# Variants of a minibinder against methyltransferase YcgJ

The starting design was a helical, 90-residue minibinder that rested mainly by its third and fourth helices on the strands and loops of methyltransferase YcgJ.

Target sequence: MNAETPDFIRATRTAYDTIAEPYAEQFSDWAGIPTLDRAQITGFAELVKEQGKGPVADIGSGPGHVTAALHELGVPVFGVDVSPKMVELARRAHPDLRFHVGSMTSLDLPSETLGGITALYSIIHVPDDHLPTAFAEFHRVLAPGAHALIGFQYEPGGTHMHLDERFGHKISLDYWLRAPEAVTEPLAKAGLEVVLRVLREPLDEEKLSRAYLVARKPA

Starting binder: MTNKEEALKLLKKMIKEVKEQFEGLEEEKAKEVIAEKAEEVVKKVEGRKADDIMRKLYTSLDYLAKHVGTYKMGVEFIEQLKDELEKMED

Predicted starting complex, target first:
Amino acid sequence: MNAETPDFIRATRTAYDTIAEPYAEQFSDWAGIPTLDRAQITGFAELVKEQGKGPVADIGSGPGHVTAALHELGVPVFGVDVSPKMVELARRAHPDLRFHVGSMTSLDLPSETLGGITALYSIIHVPDDHLPTAFAEFHRVLAPGAHALIGFQYEPGGTHMHLDERFGHKISLDYWLRAPEAVTEPLAKAGLEVVLRVLREPLDEEKLSRAYLVARKPA
Amino acid sequence: MTNKEEALKLLKKMIKEVKEQFEGLEEEKAKEVIAEKAEEVVKKVEGRKADDIMRKLYTSLDYLAKHVGTYKMGVEFIEQLKDELEKMED
Repeated sequence: MNAETPDFIRATRTAYDTIAEPYAEQFSDWAGIPTLDRAQITGFAELVKEQGKGPVADIGSGPGHVTAALHELGVPVFGVDVSPKMVELARRAHPDLRFHVGSMTSLDLPSETLGGITALYSIIHVPDDHLPTAFAEFHRVLAPGAHALIGFQYEPGGTHMHLDERFGHKISLDYWLRAPEAVTEPLAKAGLEVVLRVLREPLDEEKLSRAYLVARKPA
Repeated sequence: MTNKEEALKLLKKMIKEVKEQFEGLEEEKAKEVIAEKAEEVVKKVEGRKADDIMRKLYTSLDYLAKHVGTYKMGVEFIEQLKDELEKMED
């Protein structure tokens, strides 16, 4: 990585590299994803297949279990993650799938080649001054008429959280827990129209509400 | 030769070879040719991902090798990639 990598990318990479193995132990199972969340991913897979506009990039793919689930649902898909260690674990767990180290703020793909994007629990680490850049990249790489599925934890009034520890490891990681409107507005400014919004309350032991947005690049 | 010049040369050669080998092939075999040529370039450049142009070439073609779609879609992908790399600064 050259010296031009933004600080938040380096911080996110370092944190997830540090916790990659225990993170993957806890979050590598599709069946462990709540049914209502799986429904959003499954419905998105059907939408992408119906449109036939190209493959899906799973951005923030982590251990690769959602990438694999999309593949099992018949979606052409590959993963992208800022953490080399997550990519290594994903490649090991899913050797028939492709994973690349990369950032949503500068995707290594040509314009208008993707039939879809999934970004699940990954935008929460992107600060406000870089979120428009990420959504501009989503718009650039999506084929006309294609969609992005964006999932994130949210707070109605928005808040910022900084973690110094996870899984018993010292880290330094920011979370921007936005109101859903604070995500839909920059999407619209980037030319991505939100066509579905699902807000759900915390389930079981969860502390935070979840949002799923489907955004469309006009034809 | 710069990385940009080399990347464009590889893509131009790939496009030419894909189109030459398409003649007389059914769709599935034409897709296999695209995948094979993409993998050849991927292997040639996989150690050079520190450079932005080579990383985009590598990542894009590594994806294409697994997800060609139709012959037409595969050729359009390669052409678009070439056009995008042409616009990048070294």

Binder helix 3 crossed target Phe78, Arg98, His100 and Asp108, while helix 4 gathered Phe77, Gln80, Leu81 and Glu84 around target Pro110. Each step changed the working design, meaning the best variant up to that point. All structures and binding effects described here, however plausible, were computed and not measured.

## The Arg98 strand and the loop around Pro110

Step 1 combined E39G and L81Q, which the model suggested left affinity far lower than before. Binder Glu39 had formed a salt bridge with target Arg98, and binder Leu81 had rested on target Pro110. The variant could not be placed reliably. Glycine can loosen a helix, and glutamine is a polar partner for a nonpolar proline ring, so either change may have contributed.

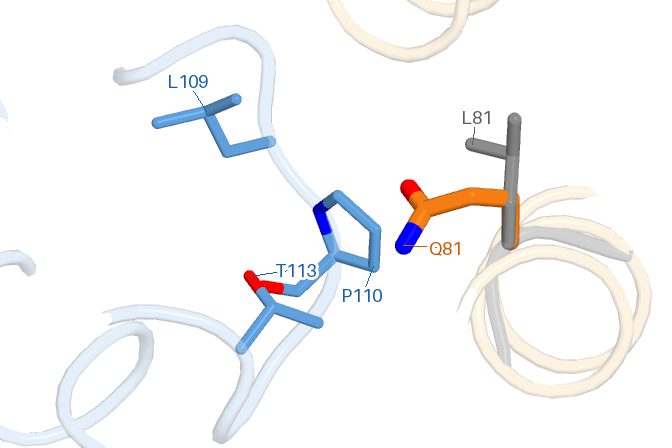
L81Q laid onto the earlier pose near target Pro110, with the old side chain gray, the new one orange and target residues blue. Here and below, any dashes link polar atoms that lie close in one sampled model; the description keeps to bonds found in a majority of the models.

In step 2, swapping in K56R and Q80G was predicted to give a much weaker binder. Binder Lys56 had lain against target Asp108 and Leu109, close to the like charge of Arg140, and binder Gln80 had touched target Pro110. No dependable pose emerged. Arginine presumably preserved the repulsion, while glycine gave up both packing and helical stability.

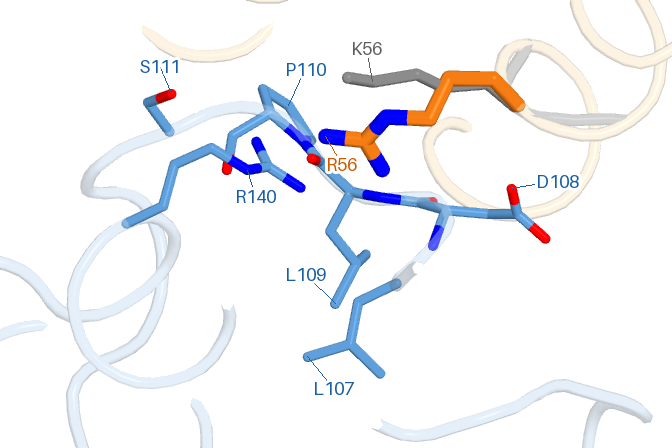
K56R overlaid on the earlier pose beside target Asp108, Leu109 and Arg140.

With K66Y and L81V acquired in step 3, the complex was expected to be less stable. Binder Lys66 had pressed against target Arg98 despite their shared charge, a conflict that tyrosine would remove. Valine, however, is shorter than leucine and may have covered target Pro110 less well. The new pose was too uncertain to confirm this.

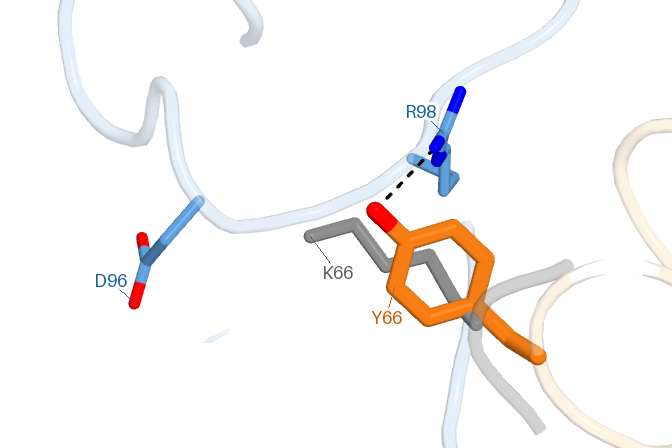
K66Y beside target Asp96 and Arg98.

Once K56I and H67N were introduced in step 4, modelled binding became far weaker. Binder His67 had packed against target Pro76 and Val77 and hydrogen-bonded to the Val77 backbone. The variant found no settled position. Asparagine may have been a poor substitute for that ring, or branched isoleucine may have fitted target Asp108 and Leu109 worse than flexible lysine.

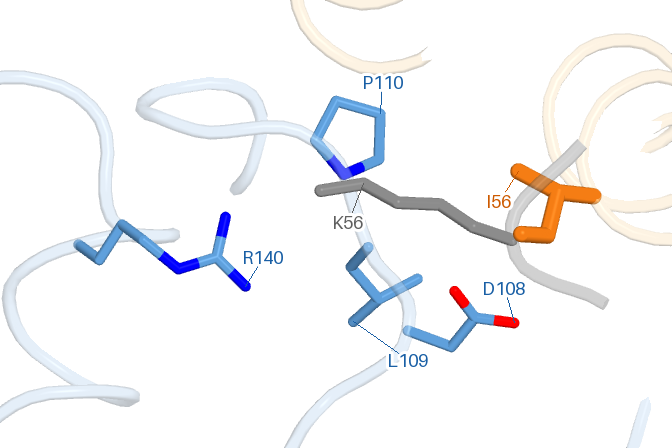
K56I beside target Asp108, Leu109 and Arg140.

The computed effect of E39K and K66A in step 5 was roughly neutral, and the starting design was kept. Binder position 39 lost its salt bridge to target Arg98, while Ala66 still touched that arginine without bringing a like charge. A lost attraction and a relieved repulsion may have cancelled, or neither may have mattered much.

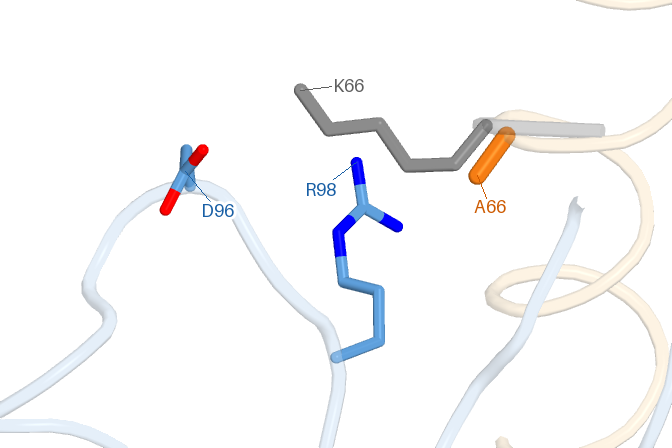
K66A beside target Asp96 and Arg98.

With E39D and E84D in place in step 6, the binder was predicted to outbind the working design by a wide margin, and both changes were carried forward. Binder Glu84 had touched target Pro110 and hydrogen-bonded to Ser111. Asp84 bonded to both the side chain and backbone of that serine and formed a salt bridge with target Arg140. Binder Gln80 also reached target Thr113, binder Lys49 moved away from target Arg91, and binder Asp39 made no lasting contact. The shorter side chain at position 84 probably placed its carboxylate better, although neither change was tested alone.

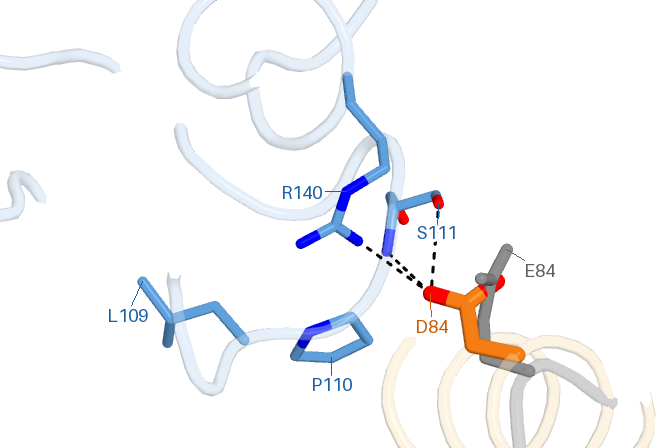
E84D beside target Pro110, Ser111 and Arg140.

## Helices 3 and 4 over Phe78, His100 and Ser111

For step 7, the model suggested that D52P and V75I left affinity far lower. Neither binder position had steadily contacted the target. Afterwards, binder Pro52 grazed target Asp108 and binder Ile75 remained out of contact. Binder Asp84 gained packing against target Ser111, but binder His67 lost its bond to the target Val77 backbone. These small shifts did not clearly explain so large a decline.

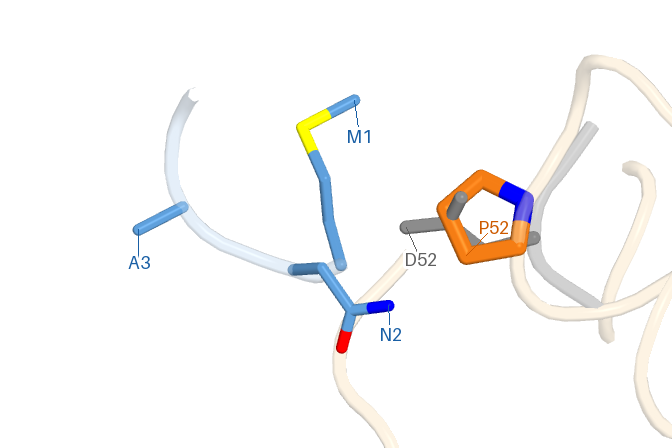
D52P with target Met1, Asn2 and Ala3.

Swapping in F77K and D84V in step 8 gave a far weaker predicted binder. Binder Phe77 had covered target Pro110 and Thr113, a patch likely to suit an aromatic ring better than a charged lysine. Valine could not reproduce the polar bonds of binder Asp84 to target Ser111 and Arg140. No reliable complex was obtained.

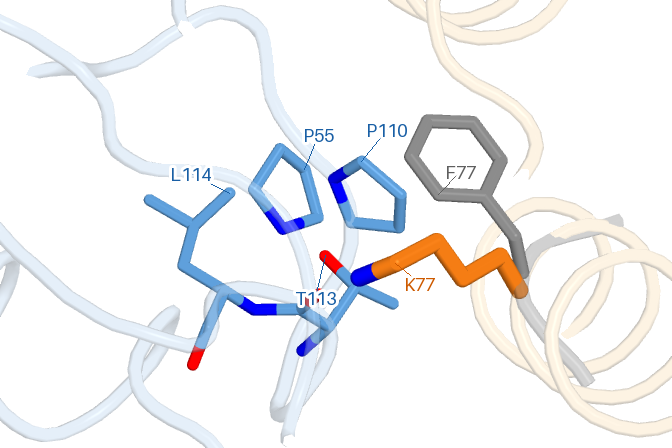
F77K overlaid on the earlier pose near target Pro55, Pro110 and Thr113.

When the binder acquired Y63F and D84A in step 9, the modelled complex was far less stable. In the working design, binder Tyr63 lay against target Phe78, Arg98, His100 and Leu109 and hydrogen-bonded to the Gly79 backbone. The changes removed both its hydroxyl and the Asp84 carboxylate. Losing polar links on two helices may explain why the pose became uncertain.

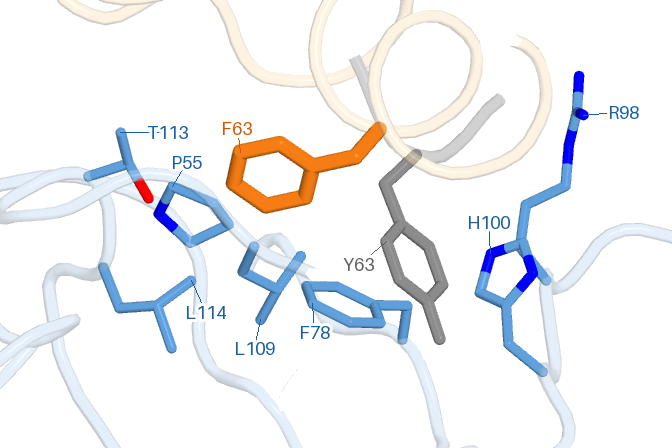
Y63F among target Phe78, Arg98, His100 and Leu109.

Once Y63M and D84N were introduced in step 10, the binder was expected to hold far more weakly. Methionine lacks the ring that binder Tyr63 had set against target Phe78. Asparagine resembles aspartate in size but cannot form a salt bridge with target Arg140. This hinted that charge mattered at binder position 84, although the paired change and an unresolved pose left the question open.

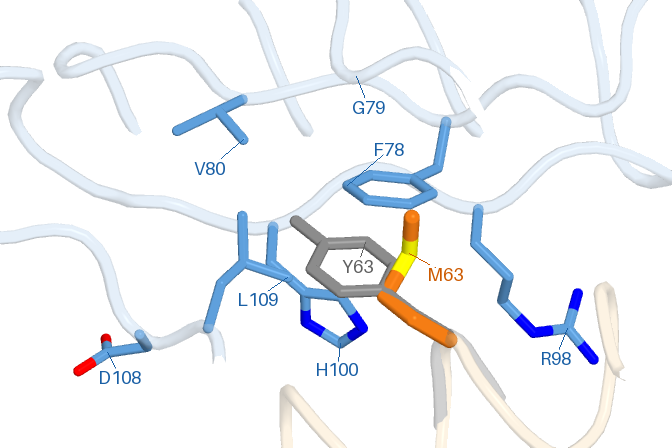
Y63M overlaid on the earlier pose near target Phe78, Gly79 and His100.

The predicted effect of K56N and Y58H in step 11 was strongly detrimental. Binder Lys56 had lain along target Asp108 and Leu109, and binder Tyr58 against target His100. Both replacements offered less nonpolar surface, which may have outweighed any relief of repulsion from target Arg140. Their new contacts could not be established.

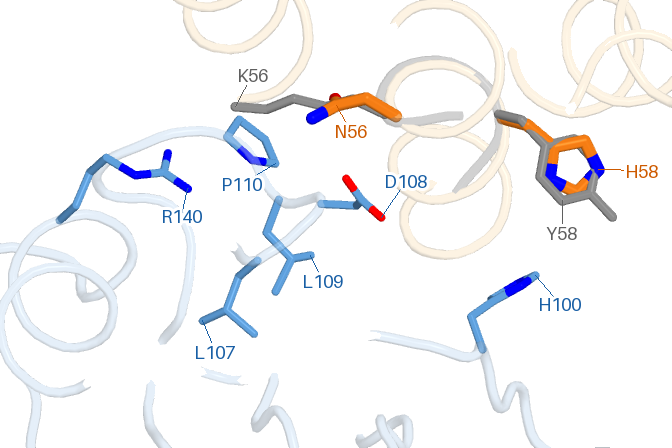
K56N and Y58H overlaid on the earlier pose near target His100, Asp108 and Arg140.

With D52N and Y58F in place in step 12, the binder appeared in the model to fall far short of the working design. Binder position 52 stayed clear of the target, and Phe58 lost the contact that tyrosine had made with target His100. That loss may have mattered, and added packing of binder Asp84 against target Pro110 and Ser111 evidently did not compensate.

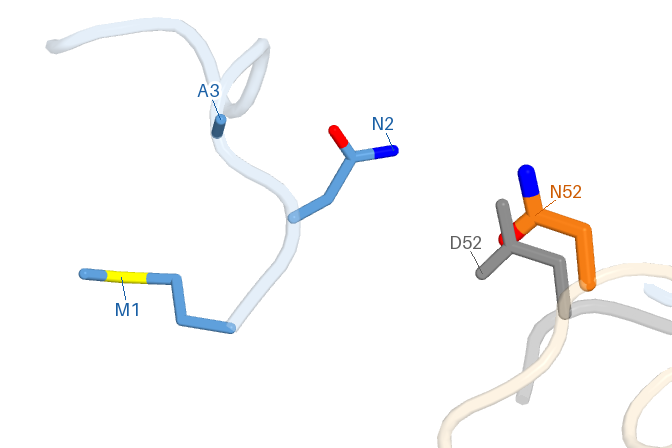
D52N with target Met1, Asn2 and Ala3.

## The rim of the interface and neighboring positions

In step 13, the model suggested that V41F and L85I left affinity far lower. Neither binder position held a stable target contact before or after, so contacts did not explain the result. A bulky ring in helix 2 or a beta-branched residue in helix 4 may have disturbed the binder's own packing.

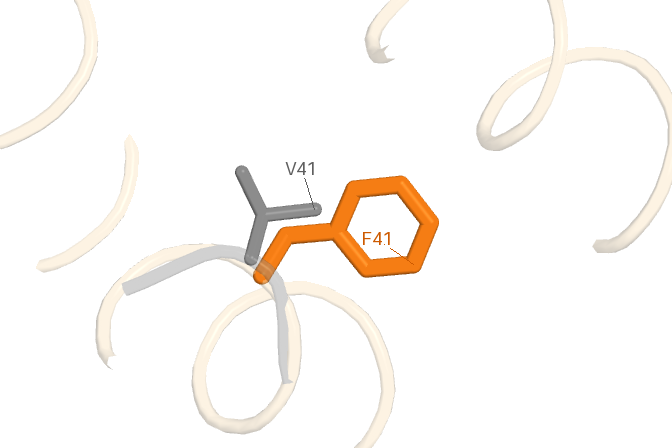
V41F, with no target residue close enough to be drawn.

Swapping in D52Y and D84M in step 14 was predicted to leave a much weaker binder. Binder Asp52 had no steady target partner to lose, whereas methionine removed the carboxylate that had engaged target Ser111 and Arg140. That loss was a plausible cause, but without a trustworthy pose an effect of the large tyrosine could not be excluded.

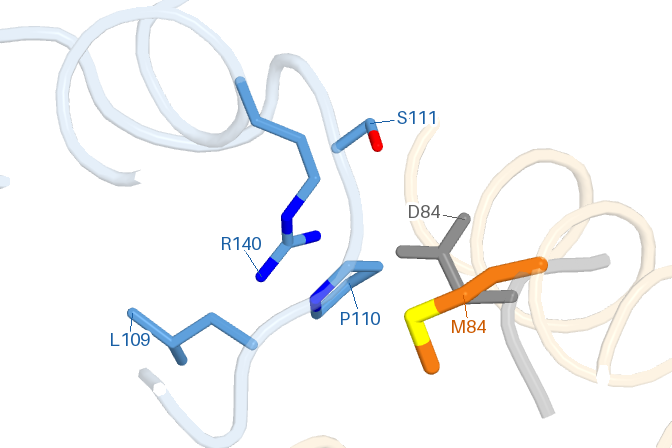
D84M beside target Pro110, Ser111 and Arg140.

With D52P and I78L acquired in step 15, the complex was expected to be far less stable. Neither original binder residue had engaged the target, and Leu78 still did not, while Pro52 now touched target Met1. As in step 7, binder His67 lost its bond to the target Val77 backbone. Both steps also altered a nonpolar residue in helix 4, so proline could not be singled out.

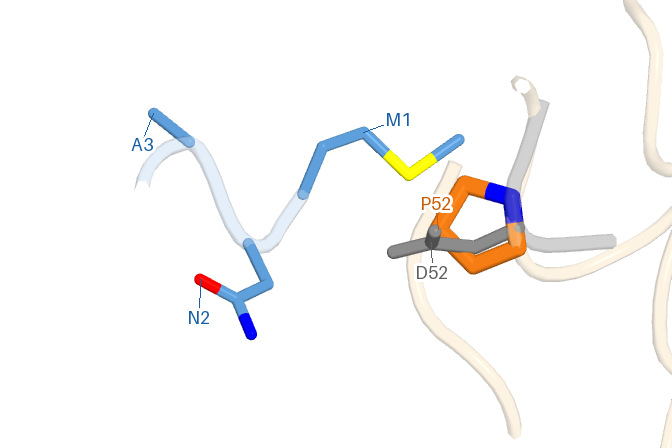
D52P with target Met1, Asn2 and Ala3.

Once E76Y and D83K were introduced in step 16, predicted binding became tighter, and this variant became the working design. Binder Glu76 had made no lasting contact, but Tyr76 packed against target Thr113 and hydrogen-bonded to the backbone of target Glu112. Binder Gln80 gained a bond to the target Ser111 backbone, and binder Asp84 packed against that serine. Binder position 83 remained out of contact. The tyrosine's reach offered the simplest explanation, although removing negative charge near an acidic target loop may also have helped.

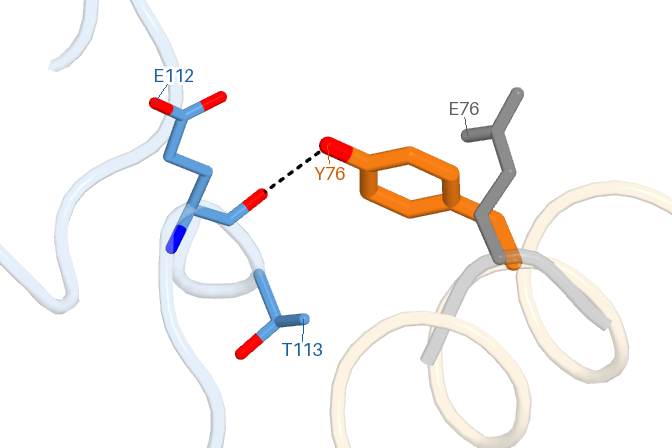
E76Y beside target Glu112 and Thr113.

The computed effect of D52P and Y63V in step 17 was favorable, and both changes were kept. Binder Pro52 brushed target Asp108, where aspartate had made no steady contact. Binder Val63 retained only target Phe78 from the tyrosine's wider contacts, and binder Tyr76 moved its hydrogen bond from the backbone of target Glu112 to its side chain. The contacts did not readily explain the gain, though a smaller residue may have let the helices settle differently. Proline had also appeared in two much poorer variants, so its own contribution remained unclear.

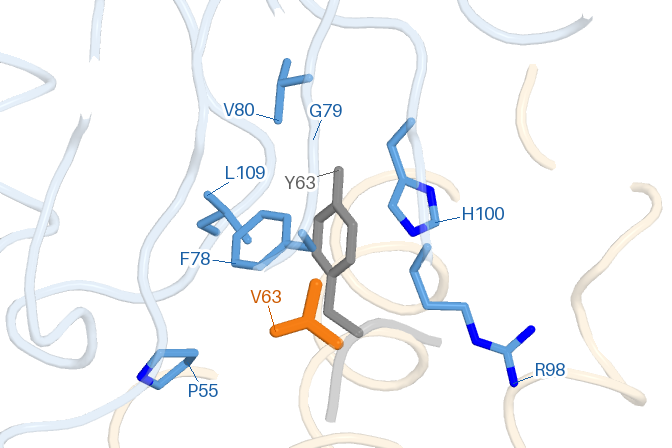
Y63V among target Phe78, Arg98, His100 and Leu109.

## The interface as a whole

The best design was the step 17 variant, carrying E39D, D52P, Y63V, E76Y, D83K and E84D. It was predicted to bind far better than the start, and its interface was modelled with confidence.

Final binder: MTNKEEALKLLKKMIKEVKEQFEGLEEEKAKEVIAEKADEVVKKVEGRKADPIMRKLYTSLDVLAKHVGTYKMGVYFIEQLKKDLEKMED

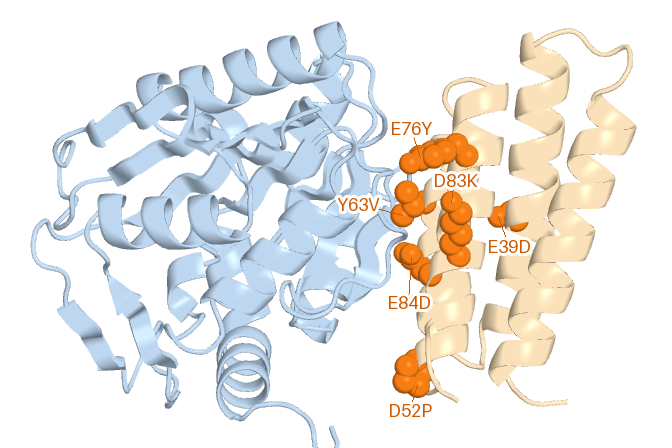
The whole final complex, with the target pale blue, the binder pale orange and side chains that differ from the start as orange spheres.

The predictions favored a binder that gripped the target loop from Asp108 to Thr113 with both nonpolar and polar groups. On helix 4, this meant hydrophobic Phe77 and Leu81 over target Pro110, hydrogen-bonding Tyr76 and Gln80 toward target Glu112 and Ser111, and a short acid at position 84 between target Ser111 and Arg140. On helix 3, binder Arg55 and Asp62 supplied opposite charges for target Asp108 and Arg98, although neither was varied. Binder Lys56 lay along target Leu109, binder Tyr58 met target His100, and a compact valine at position 63 sufficed against target Phe78. Just beyond, binder His67 held the target Val77 backbone.

The predictions disfavored variants that removed the charge of binder Asp84, placed polar or smaller residues over target Pro110, replaced binder Lys56, Tyr58 or His67, or altered nonpolar residues away from the interface. Because every change was made in a pair, these preferences for single positions remained inferences.